# Tuning a minibinder against an Rrf2 family regulator

The target is an Rrf2 family transcriptional regulator from an Actinomycetota bacterium. The site spans helices, strands and loops and is rich in arginine. The binder has 81 residues and meets it with three helices and a loop.

Target sequence: MRLTGRIVFAIRAAAELVGKQDYVPLDLIAEGQDMPRDYVRSAMSDLRRAGIVSTRRGRVGGYRLARPADEITLADIIRAVDGPLTVVQGERPDNLEYAGAAAGLEDVWLAVRRAERRILESVTLQHLSTGKLPKEVRG

Starting binder: MLVEIPDHELTLEEFFELLDEILDIEDEGDEIAENGGDSEEVDEAVNELFSEGFKIAKVLYKQYPDEFDEKYYELNRRRRR

A model of the two together, with the target as the first chain:
Amino acid sequence: MRLTGRIVFAIRAAAELVGKQDYVPLDLIAEGQDMPRDYVRSAMSDLRRAGIVSTRRGRVGGYRLARPADEITLADIIRAVDGPLTVVQGERPDNLEYAGAAAGLEDVWLAVRRAERRILESVTLQHLSTGKLPKEVRG
Amino acid sequence: MLVEIPDHELTLEEFFELLDEILDIEDEGDEIAENGGDSEEVDEAVNELFSEGFKIAKVLYKQYPDEFDEKYYELNRRRRR
């Protein structure tokens, strides 16, 4: 898996919403993470469509988490902004076919995908906000 | 949203039916957000709709993670063009 700039921006923007009781204006999210406003807006649009973030328009509007921070995983955010969790050579692992001496390589990529999924499903926004990461990360 | 989330282990047919429902939810939410006025009621309706999509997606992903990763984005691309 590649940690693209889009993924990192989305995680950073969502992290700014943890612990907030009211909607957070776009400019405060962008300022808090030192991100361009357009990057925050794009991330929030993807996250809203995925049901991770709620929005309210108008002067007192903004963004907030649509659900508790301990119910939102990094996997949820990545799927919302980038697509399937594991991509090998620009394709999903189950679309790759190998032959001959390399026939076992598909099973290796599937095992890598399962391991990545296990880790990313274990880490919530709550974990990030407290710095108390789960054992799947700390080793 | 009117779709009930089953409390039993899904068949593959039920998986695809609910996957289509997520895509319909996303389309409906996009339409309301684009065509609705600036009102708290419109914002709340769209937020609730997308939140129901998330709940369904979590159930599907938990039971059929490989199929979800494979099919959700394939079907989404065909519907969004």

All structures and binding outcomes here are computer predictions, not measurements. Each candidate carries binder mutations and is compared with the reference, the best design up to that point.

## 1. N47D/F50Y/K55R

Q: Binder Asn47 hydrogen-bonds to target Arg48 and the Thr55 backbone and rests on Ser54. Binder Phe50 lies against target Arg48 and Arg49, while Lys55 grazes target Arg67. What does N47D/F50Y/K55R do?

A: It is predicted to strengthen binding and becomes the reference. Asp47 forms salt bridges with target Arg48 and Arg56 and keeps the Ser54 and Thr55 contacts. Tyr50 preserves the packing, and Arg55 has no lasting partner. The added negative charge probably helps, though no mutation is tested alone.

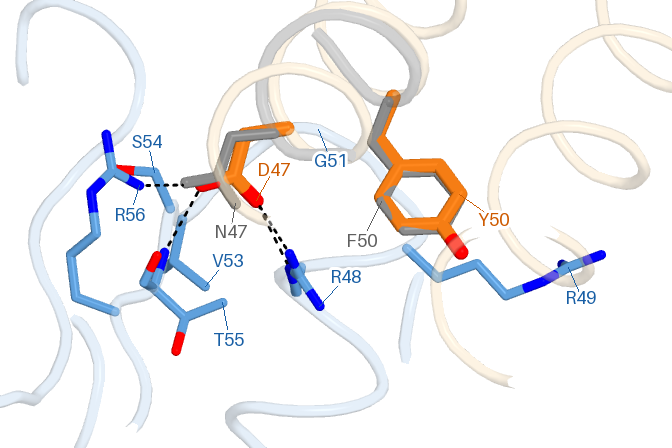
N47D and F50Y near target Arg48, Arg49 and Arg56, with old side chains gray, new ones orange and target residues blue. Each close-up shows one of several predicted models, with close polar atoms joined by dashes; a bond that most other predictions lack is treated as absent in the text.

## 2. D27I/D43N/P65L

Q: Binder Asp27 brushes target Arg49, and Pro65 sits against target Arg117. Binder Asp43 contacts target Arg48 and Arg56, and holds Arg57 by a salt bridge and a hydrogen bond. How does D27I/D43N/P65L fare?

A: Computed binding goes down sharply, and the model cannot place the binder reliably. Losing the charge of Asp43 may contribute, as may either other mutation.

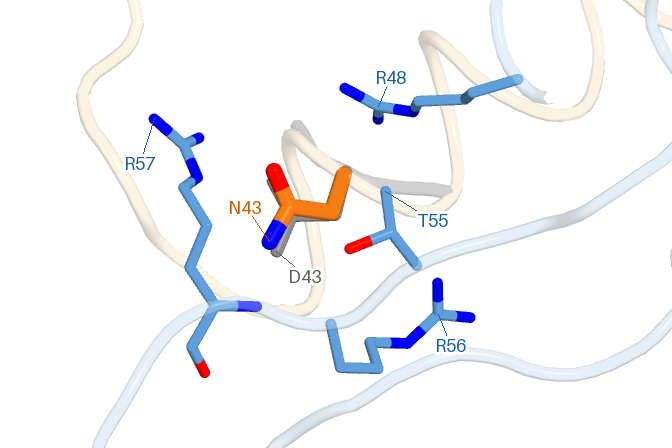
D43N, overlaid on the reference pose, near target Arg48, Arg56 and Arg57.

## 3. Y73F

Q: Binder Tyr73 rests on Gly83 and Pro84 in a target loop. What happens when Y73F removes its hydroxyl?

A: The mutation is predicted to be tolerated, with no clear gain, so the reference stays. Phe73 keeps both contacts, suggesting that the ring does the packing.

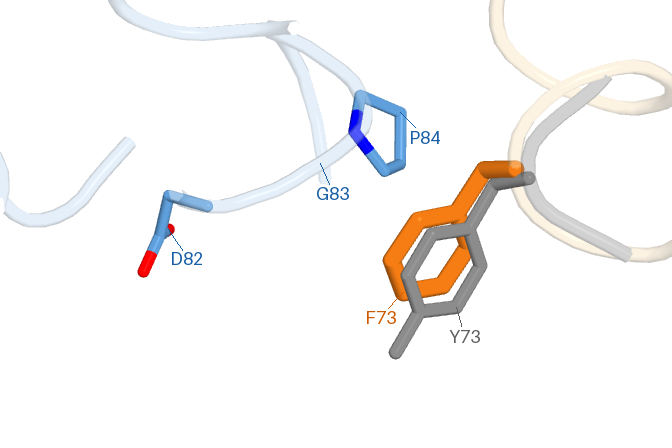
Y73F beside target Gly83 and Pro84.

## 4. E44K/K58P/R80E

Q: Binder Glu44 skims target Arg56, Lys58 forms a salt bridge with target Asp76, and Arg80 lies near the like charge of target Arg49. What follows from E44K/K58P/R80E?

A: The candidate is far less likely to bind, by the model, and has no dependable pose. Proline cannot make the salt bridge and may distort helix 2, though the charge reversals could also matter.

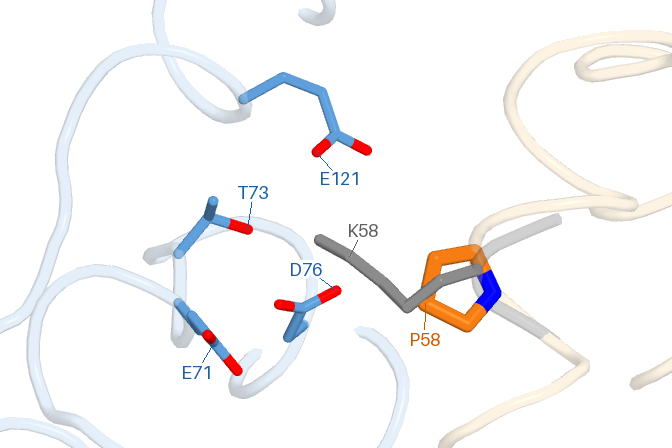
K58P, placed on the reference pose, near target Asp76 and Glu121.

## 5. D30H/D38S/D47L

Q: Binder Asp30 pairs with target Arg49, Asp38 with target Arg57, and Asp47 with target Arg48 and Arg56. How does D30H/D38S/D47L compare?

A: It is far inferior by the score, and no trustworthy complex emerges. Removing several acids that face arginines is the likely cause, but their shares cannot be separated here.

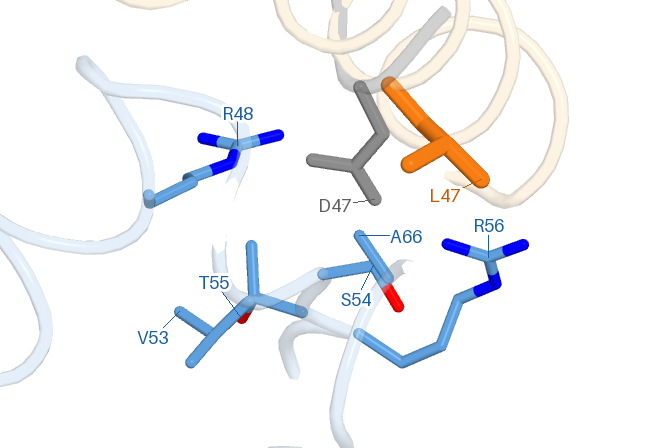
D47L, overlaid on the reference pose, near target Arg48, Ser54 and Arg56.

## 6. F68M

Q: Binder Phe68, in helix 3, leans on target Arg79. What comes of F68M, which swaps the ring for a flexible chain?

A: Computed binding goes up, and F68M joins N47D/F50Y/K55R in the reference. Met68 has no persistent target contact, so the contacts do not explain the gain.

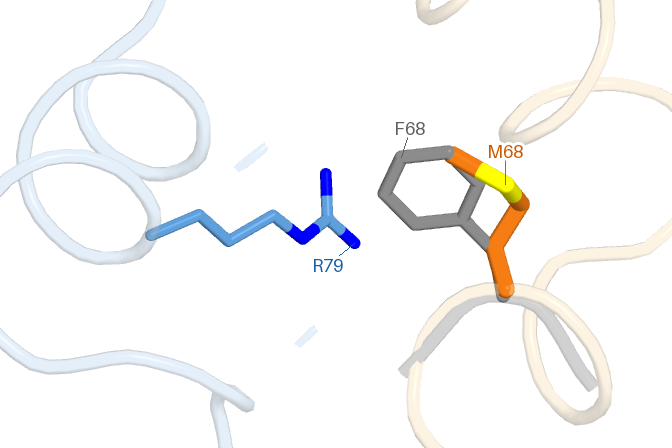
F68M beside target Arg79.

## 7. V46E

Q: Binder Val46, in helix 2, packs against target Arg48. What happens when V46E puts an acid there?

A: It is predicted to weaken binding. Glu46 keeps the packing and adds a salt bridge to Arg48, but target Arg49 loses its bridge to binder Glu26 and its packing with binder Asp30. Binder Phe54 also leaves target Ala50. The new pair seems to cost more nearby than it supplies.

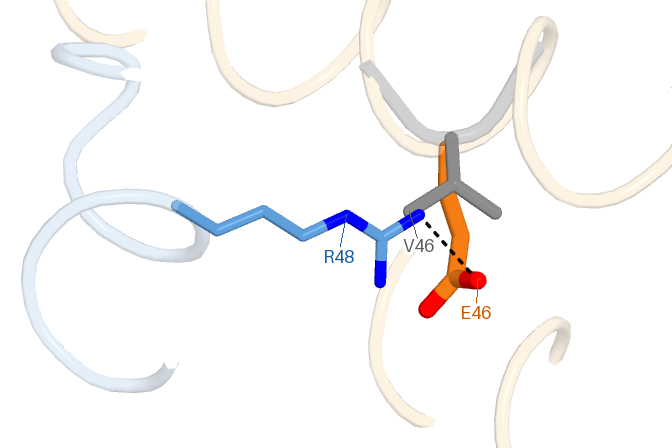
V46E beside target Arg48.

## 8. K58Y

Q: Binder Lys58, in helix 2, lies against target Asp76 and pairs with its charge. What is the effect of K58Y?

A: This mutation is predicted to be damaging. Tyr58 finds no stable partner, binder Asp66 loses its bridge to target Arg113, and binder Tyr73 leaves target Gly83. This acidic spot probably prefers a positive side chain.

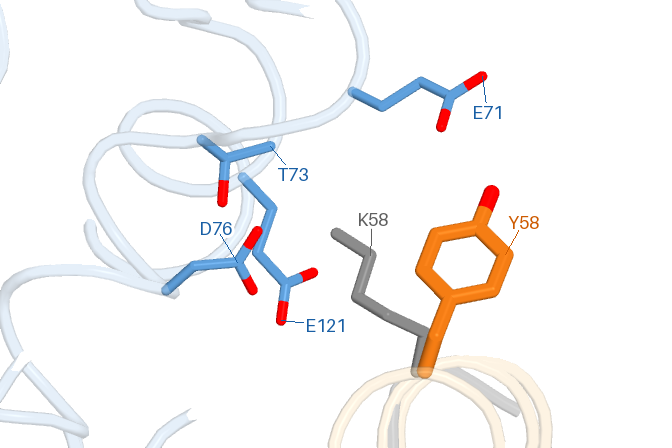
K58Y near target Glu71, Asp76 and Glu121.

## 9. D30Y/Y50D/R80K

Q: Binder Asp30, Tyr50 and Arg80 all touch target Arg49, Asp30 with a salt bridge. Tyr50 also covers target Arg48. What does D30Y/Y50D/R80K do?

A: Computed binding falls steeply. Tyr30 makes no lasting contact, and Asp50 and Lys80 only graze the target. Binder Glu26 loses its salt bridge, and binder Asp43 and Asp47 lose hydrogen bonds. A short acid may be a poor substitute for a ring lying along arginines, though Y50D is not isolated.

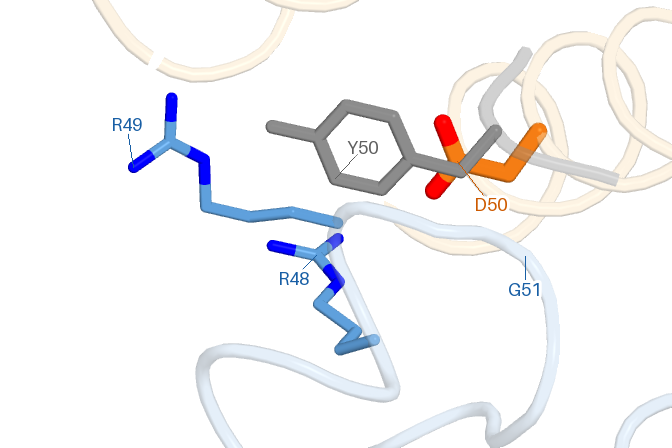
Y50D near target Arg48, Arg49 and Gly51.

## 10. D38E/D47M/Y50L

Q: Binder Asp38 bridges to target Arg57 and Asp47 to target Arg48 and Arg56, while Tyr50 spans target Arg48 and Arg49. How does D38E/D47M/Y50L fare?

A: By the model, it is much less likely to bind. Glu38, Met47 and Leu50 keep only packing, against target Arg57, Ser54 and Arg48 respectively. Binder Glu26, Asp43 and Val46 also lose contacts. Nonpolar packing apparently cannot replace the salt bridges and ring together.

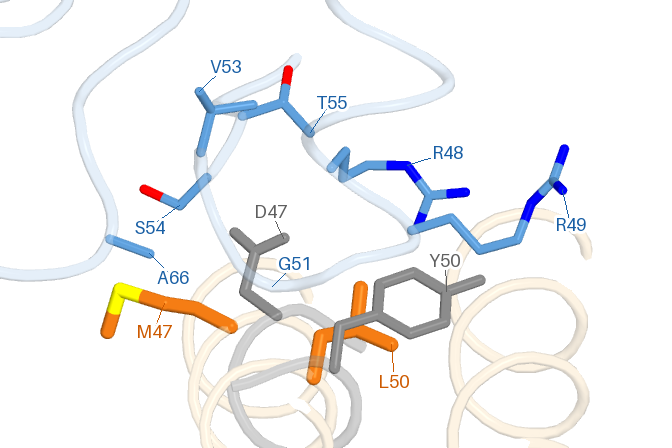
D47M and Y50L near target Arg48, Arg49 and Ser54.

## 11. G37Q/F54W/R80F

Q: The backbone of binder Gly37 hydrogen-bonds to target Arg57. Binder Phe54 nestles among target Ala50, Gly51, Ile52, Arg67 and Asp76, and binder Arg80 touches target Arg49. What about G37Q/F54W/R80F?

A: It is inferior by the score. Gln37 hardly reaches Arg57, Trp54 keeps only Gly51 and Arg67, and Phe80 moves to target Gly83. The binder's own Arg79 also approaches the like-charged target Arg49. Tryptophan may be too bulky here, although the other mutations could share the blame.

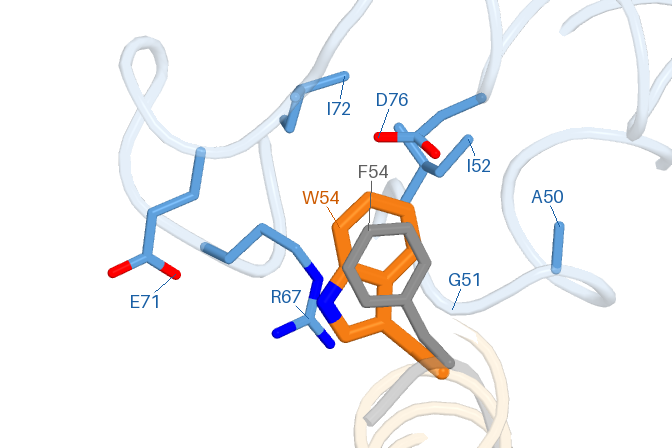
F54W among target Ala50, Gly51, Ile52, Arg67 and Asp76.

## 12. D38A

Q: Binder Asp38, in the loop, packs against target Arg57 and forms a salt bridge with it. What does D38A change?

A: Computed binding is about the same, and the reference stands. Ala38 only brushes Arg57, and binder Asp69 loses its bridge to target Arg79. The loop's salt bridge seems dispensable, perhaps because binder Asp43 also pairs with Arg57.

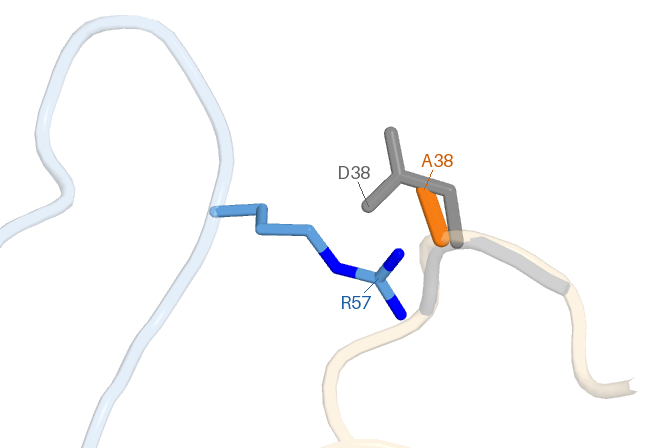
D38A beside target Arg57.

## 13. E26S/Y50N/E70L

Q: Binder Glu26 pairs with target Arg49, and Tyr50 covers target Arg48 and Arg49. Binder Glu70 rests on target Arg92, near the target's acidic Asp94. How does E26S/Y50N/E70L compare?

A: It is predicted to weaken binding, and the pose shifts. Ser26 disengages and Leu70 merely skims Asp94, while Asn50 touches Arg49 and hydrogen-bonds to the Arg48 backbone. Binder Asp66 gains a bridge to target Arg114, but binder Asp30, Phe54 and Asp69 lose packing. The new polar contacts apparently fail to offset the losses.

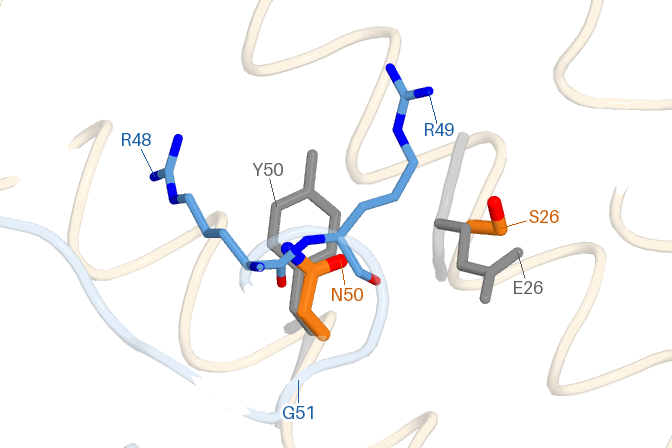
Y50N and E26S near target Arg48 and Arg49.

## 14. E44P/Y50E/E70Q

Q: Binder Glu44 lightly touches target Arg56, Tyr50 lies along target Arg48 and Arg49, and Glu70 meets target Arg92. What results from E44P/Y50E/E70Q?

A: The combination is predicted to be very damaging, leaving the binder's placement uncertain. A proline in helix 2 and the loss of the ring are both plausible causes.

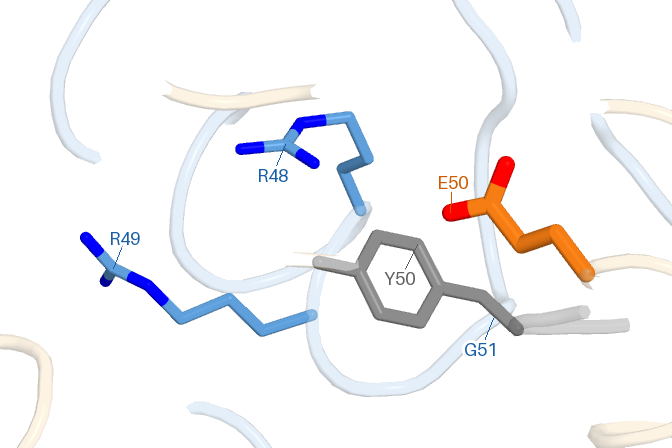
Y50E near target Arg48, Arg49 and Gly51.

## 15. D47P

Q: Binder Asp47 bridges target Arg48 and Arg56, touches Ser54 and hydrogen-bonds to the Thr55 backbone. What does D47P do alone?

A: Computed binding goes down greatly. Pro47 retains only the Ser54 contact. Binder Asp43 and Val46 lose contacts with target Arg48, as does binder Phe54 with target Ala50. Helix strain may contribute, but the leucine and methionine candidates also fare badly, consistent with a need for polar bonding here.

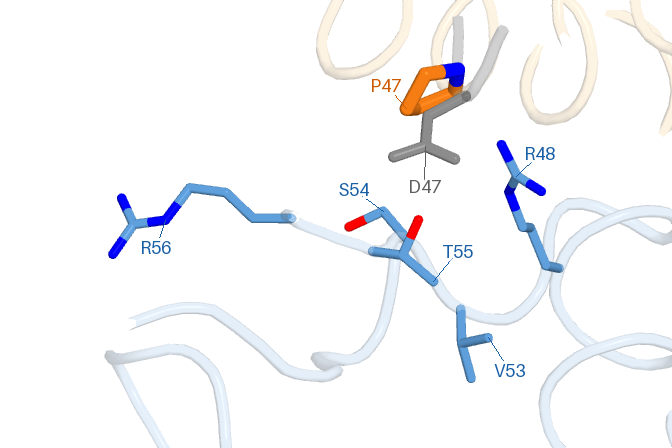
D47P near target Arg48, Ser54, Thr55 and Arg56.

## 16. D38G

Q: Binder Asp38 holds its salt bridge to target Arg57 in the reference. What if D38G removes the side chain entirely?

A: The candidate is level by the score and is not carried forward. Gly38 makes only glancing contact with Arg57. As with alanine, this suggests that the side chain adds little.

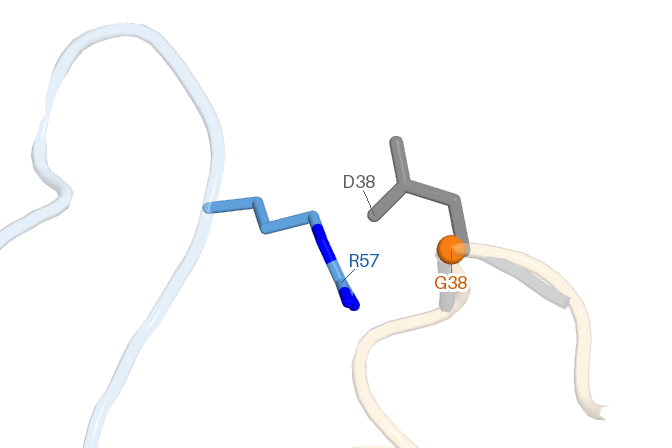
D38G beside target Arg57.

## 17. E44Y/D69S/E70D

Q: Binder Glu44 grazes target Arg56, and Glu70 leans on target Arg92. Binder Asp69 bridges target Arg79 and Arg117 and touches Pro84. How does E44Y/D69S/E70D fare?

A: It is predicted to weaken binding severely, and no reliable arrangement is found. Losing the charge of Asp69 may unmoor helix 3, though D69S is not tested separately.

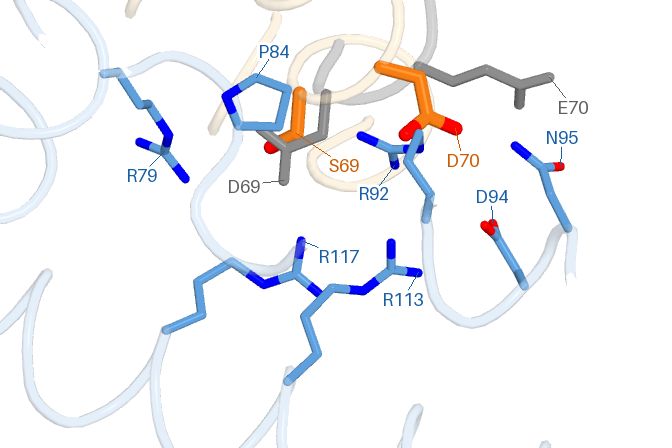
D69S and E70D, overlaid on the reference pose, near target Arg79, Arg92 and Arg117.

## What the predictions favor

The best design overall is candidate 6, carrying N47D/F50Y/K55R/F68M, and it is predicted to bind more strongly than the start.

Final binder: MLVEIPDHELTLEEFFELLDEILDIEDEGDEIAENGGDSEEVDEAVDELYSEGFRIAKVLYKQYPDEMDEKYYELNRRRRR

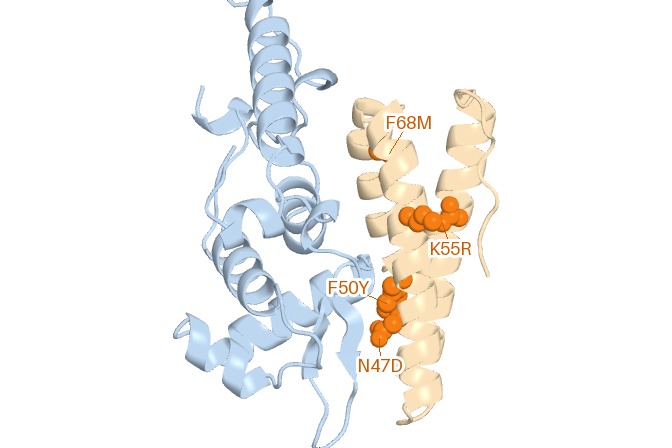
The final complex, with the target pale blue, the binder pale orange and side chains that differ from the start as orange spheres.

The predictions favor well-placed acids facing the target's arginines. On binder helix 2, they favor Asp47 between target Arg48 and Arg56, an aromatic ring at position 50 along target Arg48 and Arg49, and positive Lys58 opposite target Asp76. The evidence for that ring comes only from combined mutations, as does the case for keeping binder Phe54 and the acids Glu26, Asp30, Asp43 and Asp69.

Elsewhere on the binder, position 73 accepts tyrosine or phenylalanine, and position 38 tolerates alanine or glycine. Methionine is preferred to phenylalanine at 68, for no evident interface reason.

The predictions argue against prolines in helix 2, nonpolar residues at 47 and, less certainly, a larger ring at 54. They also favor valine over glutamate at 46, a reminder that an extra salt bridge may not pay when neighboring contacts are lost.